The target was a methyltransferase from Caldithrix abyssi, possibly a single domain of it: MSRYQTIYSLVKSIPPGRVCTYGAIAAMLPGVTARMVGYALHAGPREEEIPWWRVINGRGTISLPPHAGGEAQAALLKNEGVTFAANGRIDLERYLWQPAANH

The starting binder was a nanobody of 124 residues: QVQLQESGGGLVQAGGSLRLSCAASGRTFSTYAMGWFRQAPGKEREFVATVLRSSGRTVYADFVKGRFTLSRDNAKNMVYLQMNSLKPEDTAVYYCGAIRNLRTLTRADGVDYWGQGTQVTVSS

Here is the predicted structure of the unmutated complex.
């Protein structure tokens, strides 16, 4: 199984209305960097099975440009009940998902 | 190749309701997210609502504020937009669109196939 497929499996586990960060996903996966997570989600299938929109940066904001996925990401998160502050930040204490450890 | 035909537009007084329908034909309707966009005179097409192909998840533009409900019926290849509490600013041509790329599901330039449009006119 490729590192990309391992990243996708973890991202698929993020529940609706919750988020994870590129760095947090990378920390759960041996040999995976936050940059690799970003590349995998950008290069991956454009299917709703991979909830790429639930992954944001460590500042609690959307990294994608508005025209290249950022608008879509905000709309999908808002639809799941995620609230954005006026400055565009998502409250990670409220919305951050931490999975049970997988062995 | 998806072909789309809208219907259900018309003239309605403010506060009224309309139900727009989009009939789709062609292969693989179920592989597209389906969206509604609108264009008022002198303006660009703007996002209204999109429903995802398998989850039925629906996203709405902020201006909708719970007034519209979007649904799809994959067995009939139909998409419906129930429009309630209509306002004069909702006056526009409404277009159905089929969208493969979810990263552009709120953007007119991301629509792969368009319908011909149906006029909605809301009088005060």
């Amino acid at each position: 199984m490729s590192r990309y497929q391992t990243i996708y499996s973890l991202v698929k586990s993020i529940p609706p209305g919750r988020v994870c960060t590129y760095g947090a996903i990378a920390a759960m996966l041996p040999g995976v960097t936050a940059r690799m997570v970003g590349y995998a989600l950008h290069a991956g299938p454009r299917e709703e099975e991979i909830p790429w929109w639930r992954v944001i940066n460590g500042r609690g904001t959307i990294s994608l440009p508005p025209h290249a996925g950022g608008e879509a990401q905000a709309a999908l998160l808002k639809n799941e009940g995620v609230t954005f502050a006026a400055n565009g930040r998502i409250d990670l204490e409220r919305y951050l998902w931490q999975p049970a450890a997988n062995h | 190749q998806v072909q789309l035909q809208e219907s259900g537009g018309g003239l309605v007084q403010a506060g009224g309701s309309l139900r727009l329908s989009c009939a789709a034909s062609g292969r693989t309707f179920s592989t597209y997210a389906m969206g509604w966009f609108r264009q008022a005179p002198g303006k660009e097409r703007e996002f209204v609502a999109t429903v995802l192909r398998s989850s039925g998840r629906t996203v709405y533009a902020d201006f909708v504020k719970g007034r519209f409900t979007l649904s799809r019926d994959n067995a009939k290849n139909m998409v419906y937009l129930q429009m309630n509490s209509l306002k004069p600013e909702d006056t526009a041509v409404y277009y159905c669109g089929a969208i493969r790329n979810l990263r552009t599901l709120t953007r007119a330039d991301g629509v792969d196939y368009w319908g011909q449009g149906t006029q909605v006119t809301v009088s005060s």

The site comprised the target's loop from Gly44 to Glu49, which ends in a run of glutamates, the nearby Leu41, His42, Trp52 and Trp53, and a loop and helix extending from Leu64 to Glu80. Initially, the binder's CDR2 gathered around target Glu48 and reached across to Asn79 and Glu80, while CDR3 lay against target Trp52, His67, Ala72 and Leu76. Numbering is sequential along each chain, not by an antibody scheme, and all substitutions were in the binder.

All structures and effects on binding came from computational prediction, not measurement. Each mutant was made from, and compared with, the best design so far, called the reference.

The first mutant combined Arg53 to Pro, Arg57 to Gly, Thr106 to Glu and Arg107 to Ser, and ranked far lower than the start. It could not be placed reliably on the target. Binder Arg57 and Arg107 had formed salt bridges with target Glu80 and Glu71, so stripping positive charge from a binder facing an acidic surface was a plausible cause, though no single substitution could be blamed.

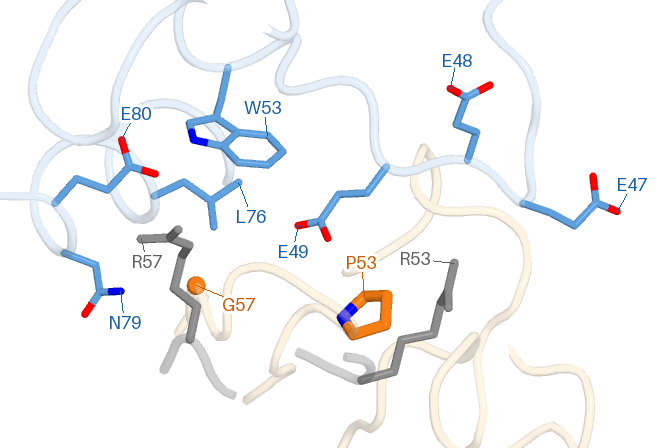
Arg57 to Gly and Arg53 to Pro near target Glu48, Asn79 and Glu80, with old side chains gray, new ones orange and target residues blue. Dashes in these pictures mark polar contacts in a single prediction; a bond that most other predictions lack is treated as absent in the text.

Leu52 to Arg, Arg57 to Asn, Asn101 to Asp and Leu102 to Lys together came out far behind in the prediction. The new Arg52 paired with target Glu49, and Lys102 hydrogen-bonded to the backbone of target Leu41. However, the salt bridge to target Glu80 disappeared, as did the backbone hydrogen bonds from binder residues 53 to 55 to target Glu48. Those losses probably outweighed the gains.

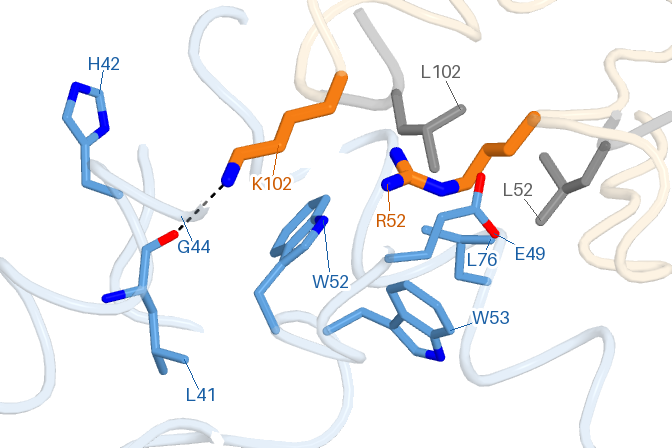
Leu102 to Lys and Leu52 to Arg, with target Leu41, Glu49, Trp52 and Trp53.

Arg107 to His, on its own, ranked lower. Histidine still rested against target His67, but offered target Glu71 a hydrogen bond in place of a salt bridge. Since histidine is shorter and mostly neutral, this suggested that the charge pair was useful in the starting pose.

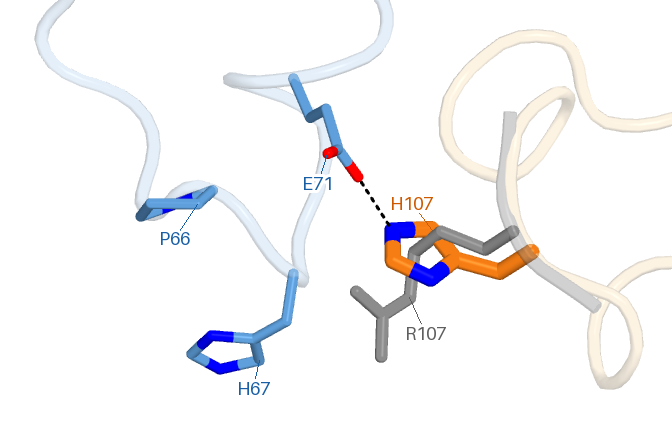
Arg107 to His beside target Pro66, His67 and Glu71.

Leu102 to Met was predicted to be helpful, and this mutant became the reference. The CDR3 leucine had leaned on target Glu48, whereas methionine also reached Arg46, Glu47 and Trp53. Its longer, unbranched side chain presumably followed the surface more closely. Nearby, binder Thr106 gained a hydrogen bond to target Glu71.

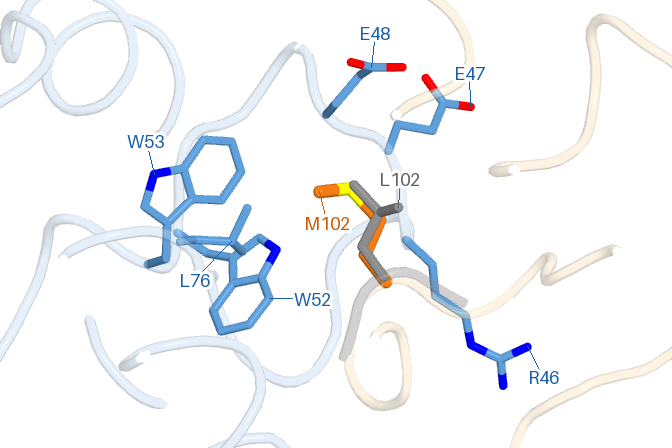
Leu102 to Met among target Arg46, Glu47, Glu48 and Trp53.

A block of CDR3 substitutions, Asn101 to His, Met102 to Asn, Arg103 to Tyr and Thr104 to Ser, ranked higher, and all four were carried forward. His101 lay against target His42 and Ala43, where its predecessor had only grazed Arg46. Asn102 gave up the methionine's contacts and hydrogen-bonded to target Trp52 and the backbone of Leu41, a bonding partner previously held by binder Arg103. Its main chain also paired with that of target His42. Tyr103 settled among target Leu41, His42, Trp52 and Leu64, with a hydrogen bond to the backbone of Gly38 and a main-chain bond to Gly69. Ser104 made no lasting contact.

The pose shifted as well. Binder Leu52 moved from target Glu48 to Glu49 and Trp53, and binder Arg53 reached the backbone of target Pro45. An aromatic ring in a largely nonpolar niche, fixed by backbone hydrogen bonds, was an attractive explanation, but the gain belonged to the four substitutions jointly.

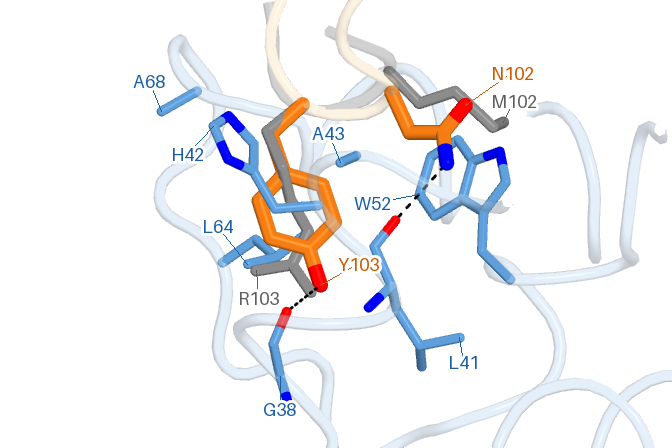
Arg103 to Tyr and Met102 to Asn near target Gly38, Leu41, His42 and Trp52, with the old binder superposed on the new pose.

Tyr103 to Phe came out behind the new reference in the prediction. The ring kept its neighbours, but without the hydroxyl it could not bond to the backbone of target Gly38, and binder Arg53 also lost its packing against target Glu49. The tyrosine's polar tip therefore seemed to contribute something beyond the ring's bulk.

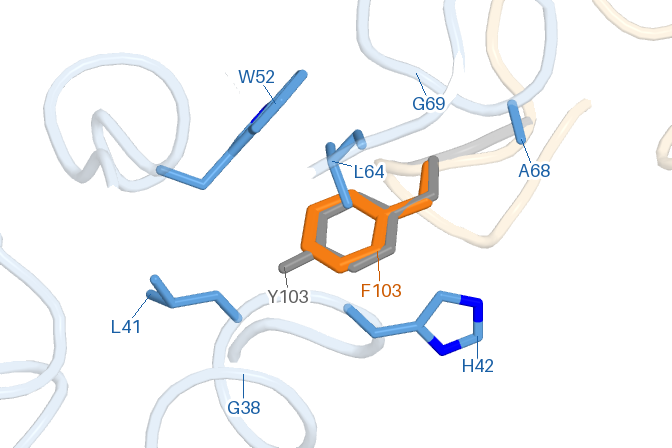
Tyr103 to Phe, surrounded by target Gly38, Leu41, His42, Trp52 and Leu64.

Arg53 to Asn was predicted to be very harmful. In CDR2, the arginine had donated hydrogen bonds to the backbone of target Pro45, Arg46 and Glu48 while lying along Glu49. Asparagine hardly reached this loop, and a new salt bridge from binder Arg57 to target Glu49 did not compensate. The loop's carbonyls apparently called for a long, positively charged donor.

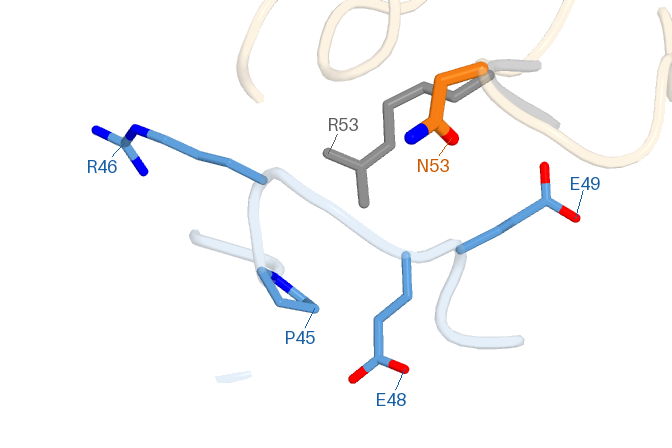
Arg53 to Asn at target Pro45, Arg46, Glu48 and Glu49.

With Ser54 to Leu, Arg57 to Lys, Asn102 to Ile and Leu105 to Gly, the binder ranked far lower. Ile102 touched target Leu64 but made none of the asparagine's hydrogen bonds, Gly105 had no side chain to set against target Trp52 and Ala72, and Lys57 did not keep the bridge to target Glu80. Leu54 did meet the acidic loop, and the pose changed, bringing binder framework residue Phe47 onto target Glu71 and Ala72. This looked like a poor trade for several anchors.

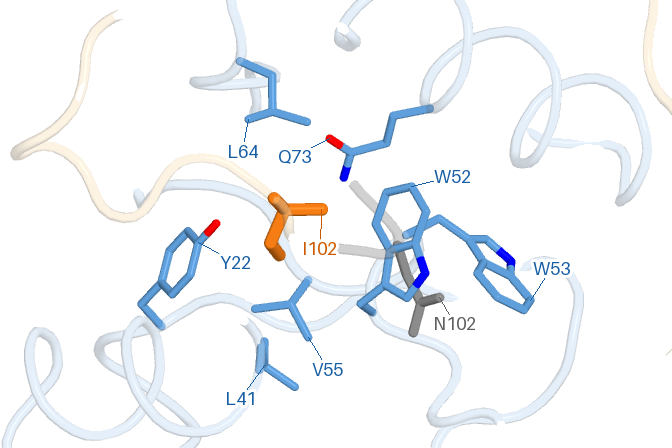
Asn102 to Ile near target Leu41, Trp52 and Leu64, with the old binder superposed on the new pose.

The pair His101 to Asn and Asn102 to Trp fell far behind in the prediction. Position 101 let go of target His42 and Ala43. Trp102 lay against target Arg46 and Trp52 without the former hydrogen bonds, and binder Arg53 lost its hold on target Glu49. The large ring may have disturbed the seating of both loops, although its effect was not isolated.

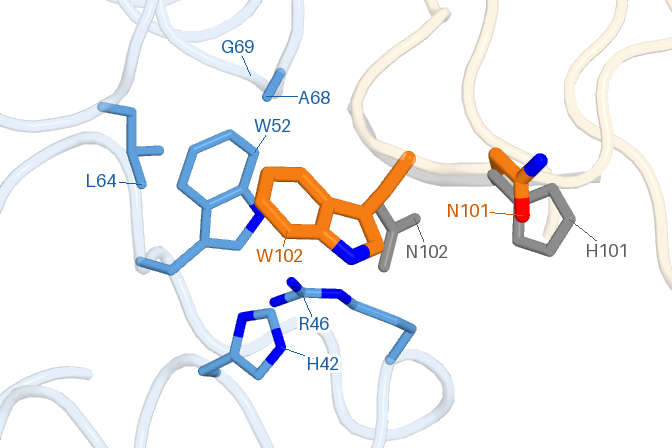
Asn102 to Trp and His101 to Asn near target His42, Arg46 and Trp52, with the old binder overlaid on the new pose.

Next came Arg53 to Ile, Arg57 to Phe, Tyr103 to Phe and Leu105 to Lys, which ranked far lower. No dependable pose emerged. On chemical grounds, the mutant had lost the groups that bonded to the target's acidic loop, Glu80 and Gly38, and carried a charge where leucine had met a nonpolar surface.

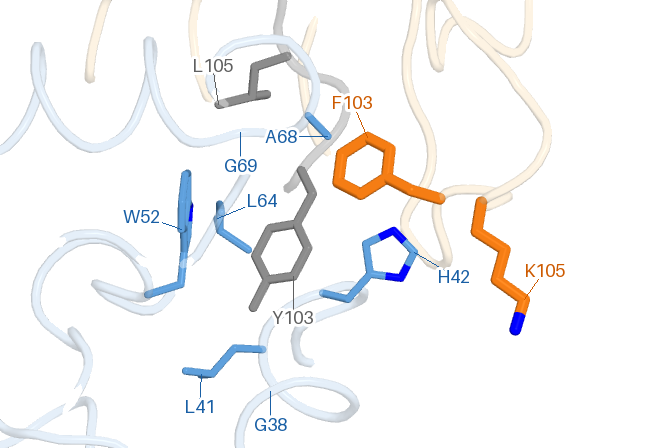
Tyr103 to Phe and Leu105 to Lys, overlaid on the earlier pose, with target Gly38, Trp52 and Leu64.

His101 to Asn, Asn102 to Phe, Tyr103 to Asn and Arg107 to Gln were jointly predicted to be very harmful. Again the placement was too uncertain to read new contacts. Binder residues 101 to 103 had fitted around target Leu41, His42 and Trp52, and reversing the order of the small polar and aromatic side chains probably spoiled that fit.

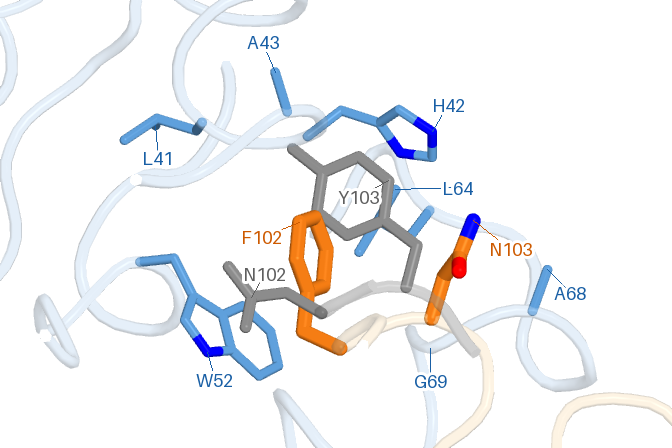
Tyr103 to Asn and Asn102 to Phe, with target Leu41, His42, Trp52 and Leu64.

Arg53 to Val ranked far lower. Valine, short and unable to form side-chain hydrogen bonds, had no persistent contact with the target. The binder shifted, and its Ser55 lost a backbone bond to target Glu49. As with asparagine, binder Arg57 picked up Glu49 without rescuing the design, which suggested that pairing with a glutamate could not replace gripping the loop's backbone.

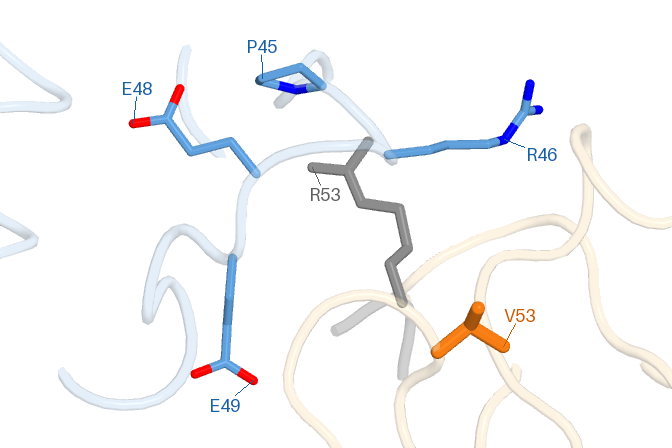
Arg53 to Val beside target Pro45, Arg46, Glu48 and Glu49.

The mutant bearing Arg53 to Gly, Ser54 to Thr, Arg57 to Thr and Tyr103 to Phe came out far behind in the prediction. Thr54 gained hydrogen bonds to target Glu49, but Gly53 only brushed that residue, Thr57 lost the bridge to target Glu80, and Phe103 lacked the bonds to target Gly38 and Gly69. The result agreed with the single substitutions at 53 and 103, and left the value of Thr54 unresolved.

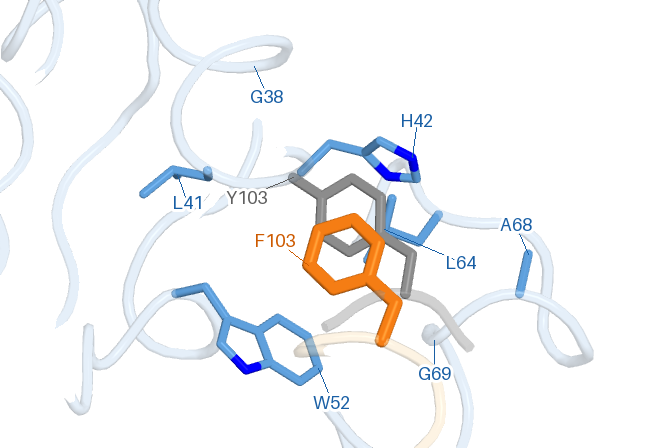
Tyr103 to Phe with target Gly38, His42, Trp52, Leu64 and Gly69.

Leu105 to Ile was predicted to be very harmful. Leucine had touched target Trp52 and Ala72, whereas its isomer touched Ala72 and Leu76. Contacts elsewhere were both gained and lost, the losses including that of binder Arg53 with target Glu49. Branching nearer the backbone may have kept the side chain off the tryptophan, but the contacts did not fully explain so large a drop.

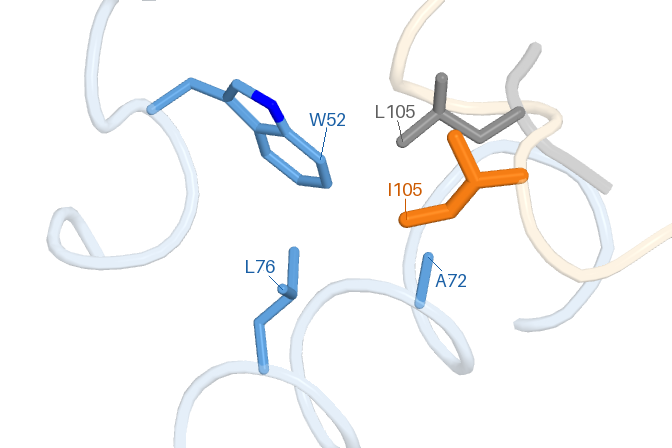
Leu105 to Ile against target Trp52, Ala72 and Leu76.

Arg53 to Lys with Arg107 to Ser ranked higher, and both passed into the reference. Lysine preserved the arginine's hydrogen bonds to the backbone of target Pro45, Arg46 and Glu48, and its contacts with Glu49, consistent with a need for length and positive charge. Ser107 scarcely touched target His67. By this stage Arg107 had merely rested on target His67 and Ala68, without its original salt bridge, which may explain why it could now be spared. Binder Thr31 in CDR1 gained contact with target Arg46, while contacts with target Ala43 were lost. Neither substitution was tested alone, and the source of the gain remained unclear.

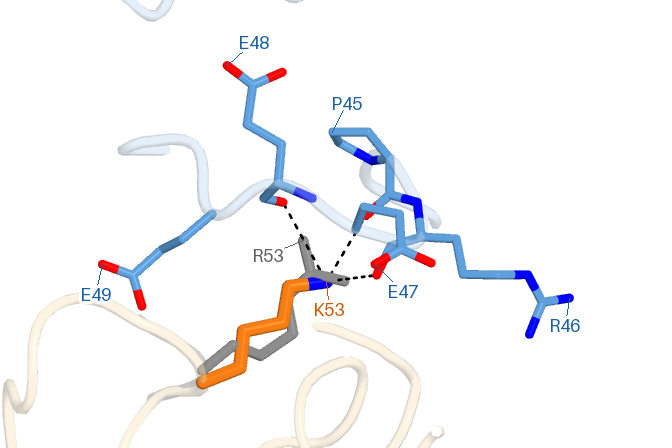
Arg53 to Lys at the target loop from Pro45 to Glu49.

Arg57 to Trp with Ser107 to Asn came out behind in the prediction. Tryptophan lay on target Leu76 and Asn79, but gave up the contact with target Trp53 and the salt bridge to Glu80. Asn107 added a hydrogen bond to the backbone of target His67, and the contacts with target Ala43 returned. The lost bridge seemed the likelier cost, even though the arginine had sat close to the like-charged target Arg54.

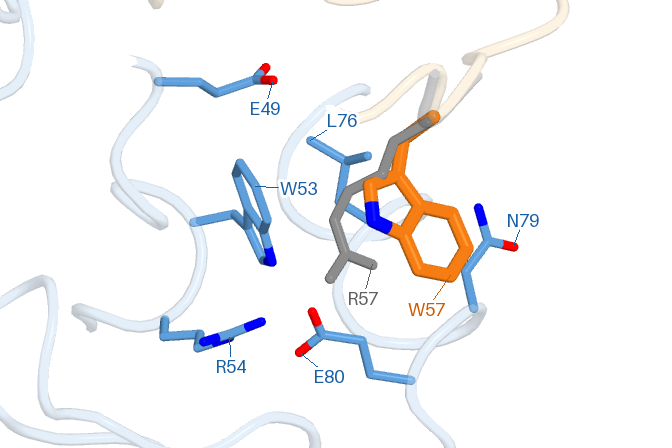
Arg57 to Trp among target Trp53, Arg54, Leu76, Asn79 and Glu80.

Thr31 to Arg, Asn102 to Trp, Thr106 to Tyr and Ser107 to Thr together ranked far lower. Without a trustworthy pose, the reasons were conjectural. Tryptophan again replaced the asparagine that bonded to target Leu41, and Arg31 introduced positive charge at a position that had touched target Arg46.

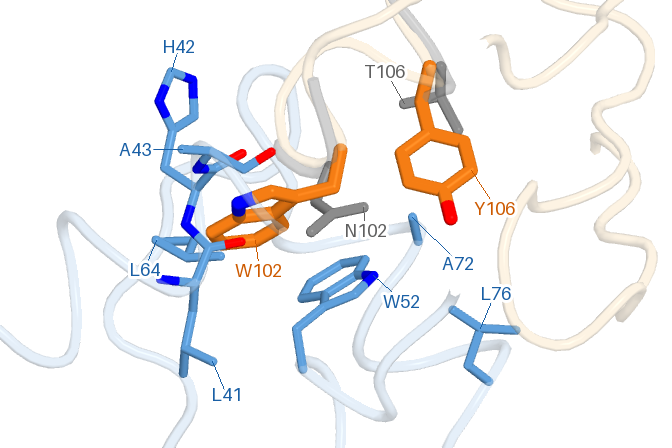
Asn102 to Trp and Thr106 to Tyr, overlaid on the earlier pose, with target Leu41, His42, Trp52 and Ala72.

Leu52 to Ile with Ser55 to Asn was predicted to be very harmful, and the complex could not be modelled with confidence. Binder Leu52 had fitted against target Glu49 and Trp53, while Ser55 had held that glutamate through both backbone and side chain. Both substitutions were chemically mild, so at least one of these positions probably depended on exact shape.

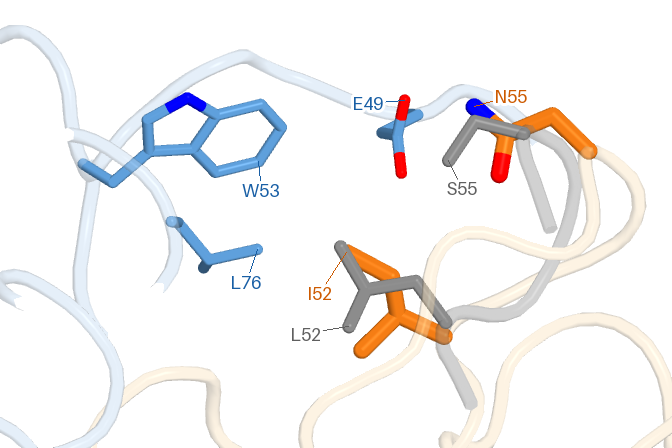
Leu52 to Ile and Ser55 to Asn near target Glu49, Trp53 and Leu76.

The best design overall was thus the mutant that introduced Lys53 and Ser107, retaining His101, Asn102, Tyr103 and Ser104. It ranked far higher than the start, and its interface was predicted with confidence.

Its sequence was: QVQLQESGGGLVQAGGSLRLSCAASGRTFSTYAMGWFRQAPGKEREFVATVLKSSGRTVYADFVKGRFTLSRDNAKNMVYLQMNSLKPEDTAVYYCGAIRHNYSLTSADGVDYWGQGTQVTVSS

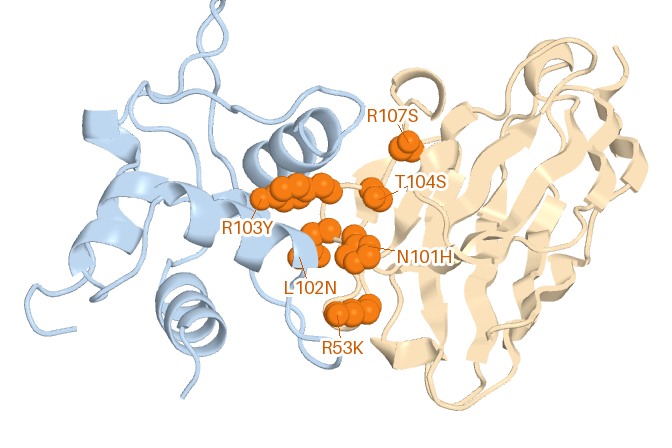
The whole final complex, with the target pale blue, the binder pale orange and side chains that differ from the start as orange spheres.

The predictions favored a binder that held two stretches of target backbone. In CDR2, this meant a long, positive side chain at 53, lysine or arginine, to engage target Pro45, Arg46 and Glu48. Around it, binder Leu52, Ser54 and Ser55 cradled target Glu49, Arg57 paired with target Glu80, and Val59 covered target Ala72 and Leu76. In CDR3, the favored arrangement had His101 against target His42, a compact polar Asn102 bonding to the backbone of target Leu41 and His42, and Tyr103 with its ring beside target Trp52 and its hydroxyl reaching Gly38. Leucine at 105 completed the packing on that tryptophan, and a small residue at 107 was acceptable once its salt bridge had gone.

The predictions disfavored short, neutral side chains at 53, loss of the hydroxyl at 103 and isoleucine at 105, each shown by single substitutions. On the weaker evidence of combined substitutions, they also argued against bulky nonpolar residues at 102 in the later pose, replacing Arg57, and reshaping Leu52 and Ser55 together.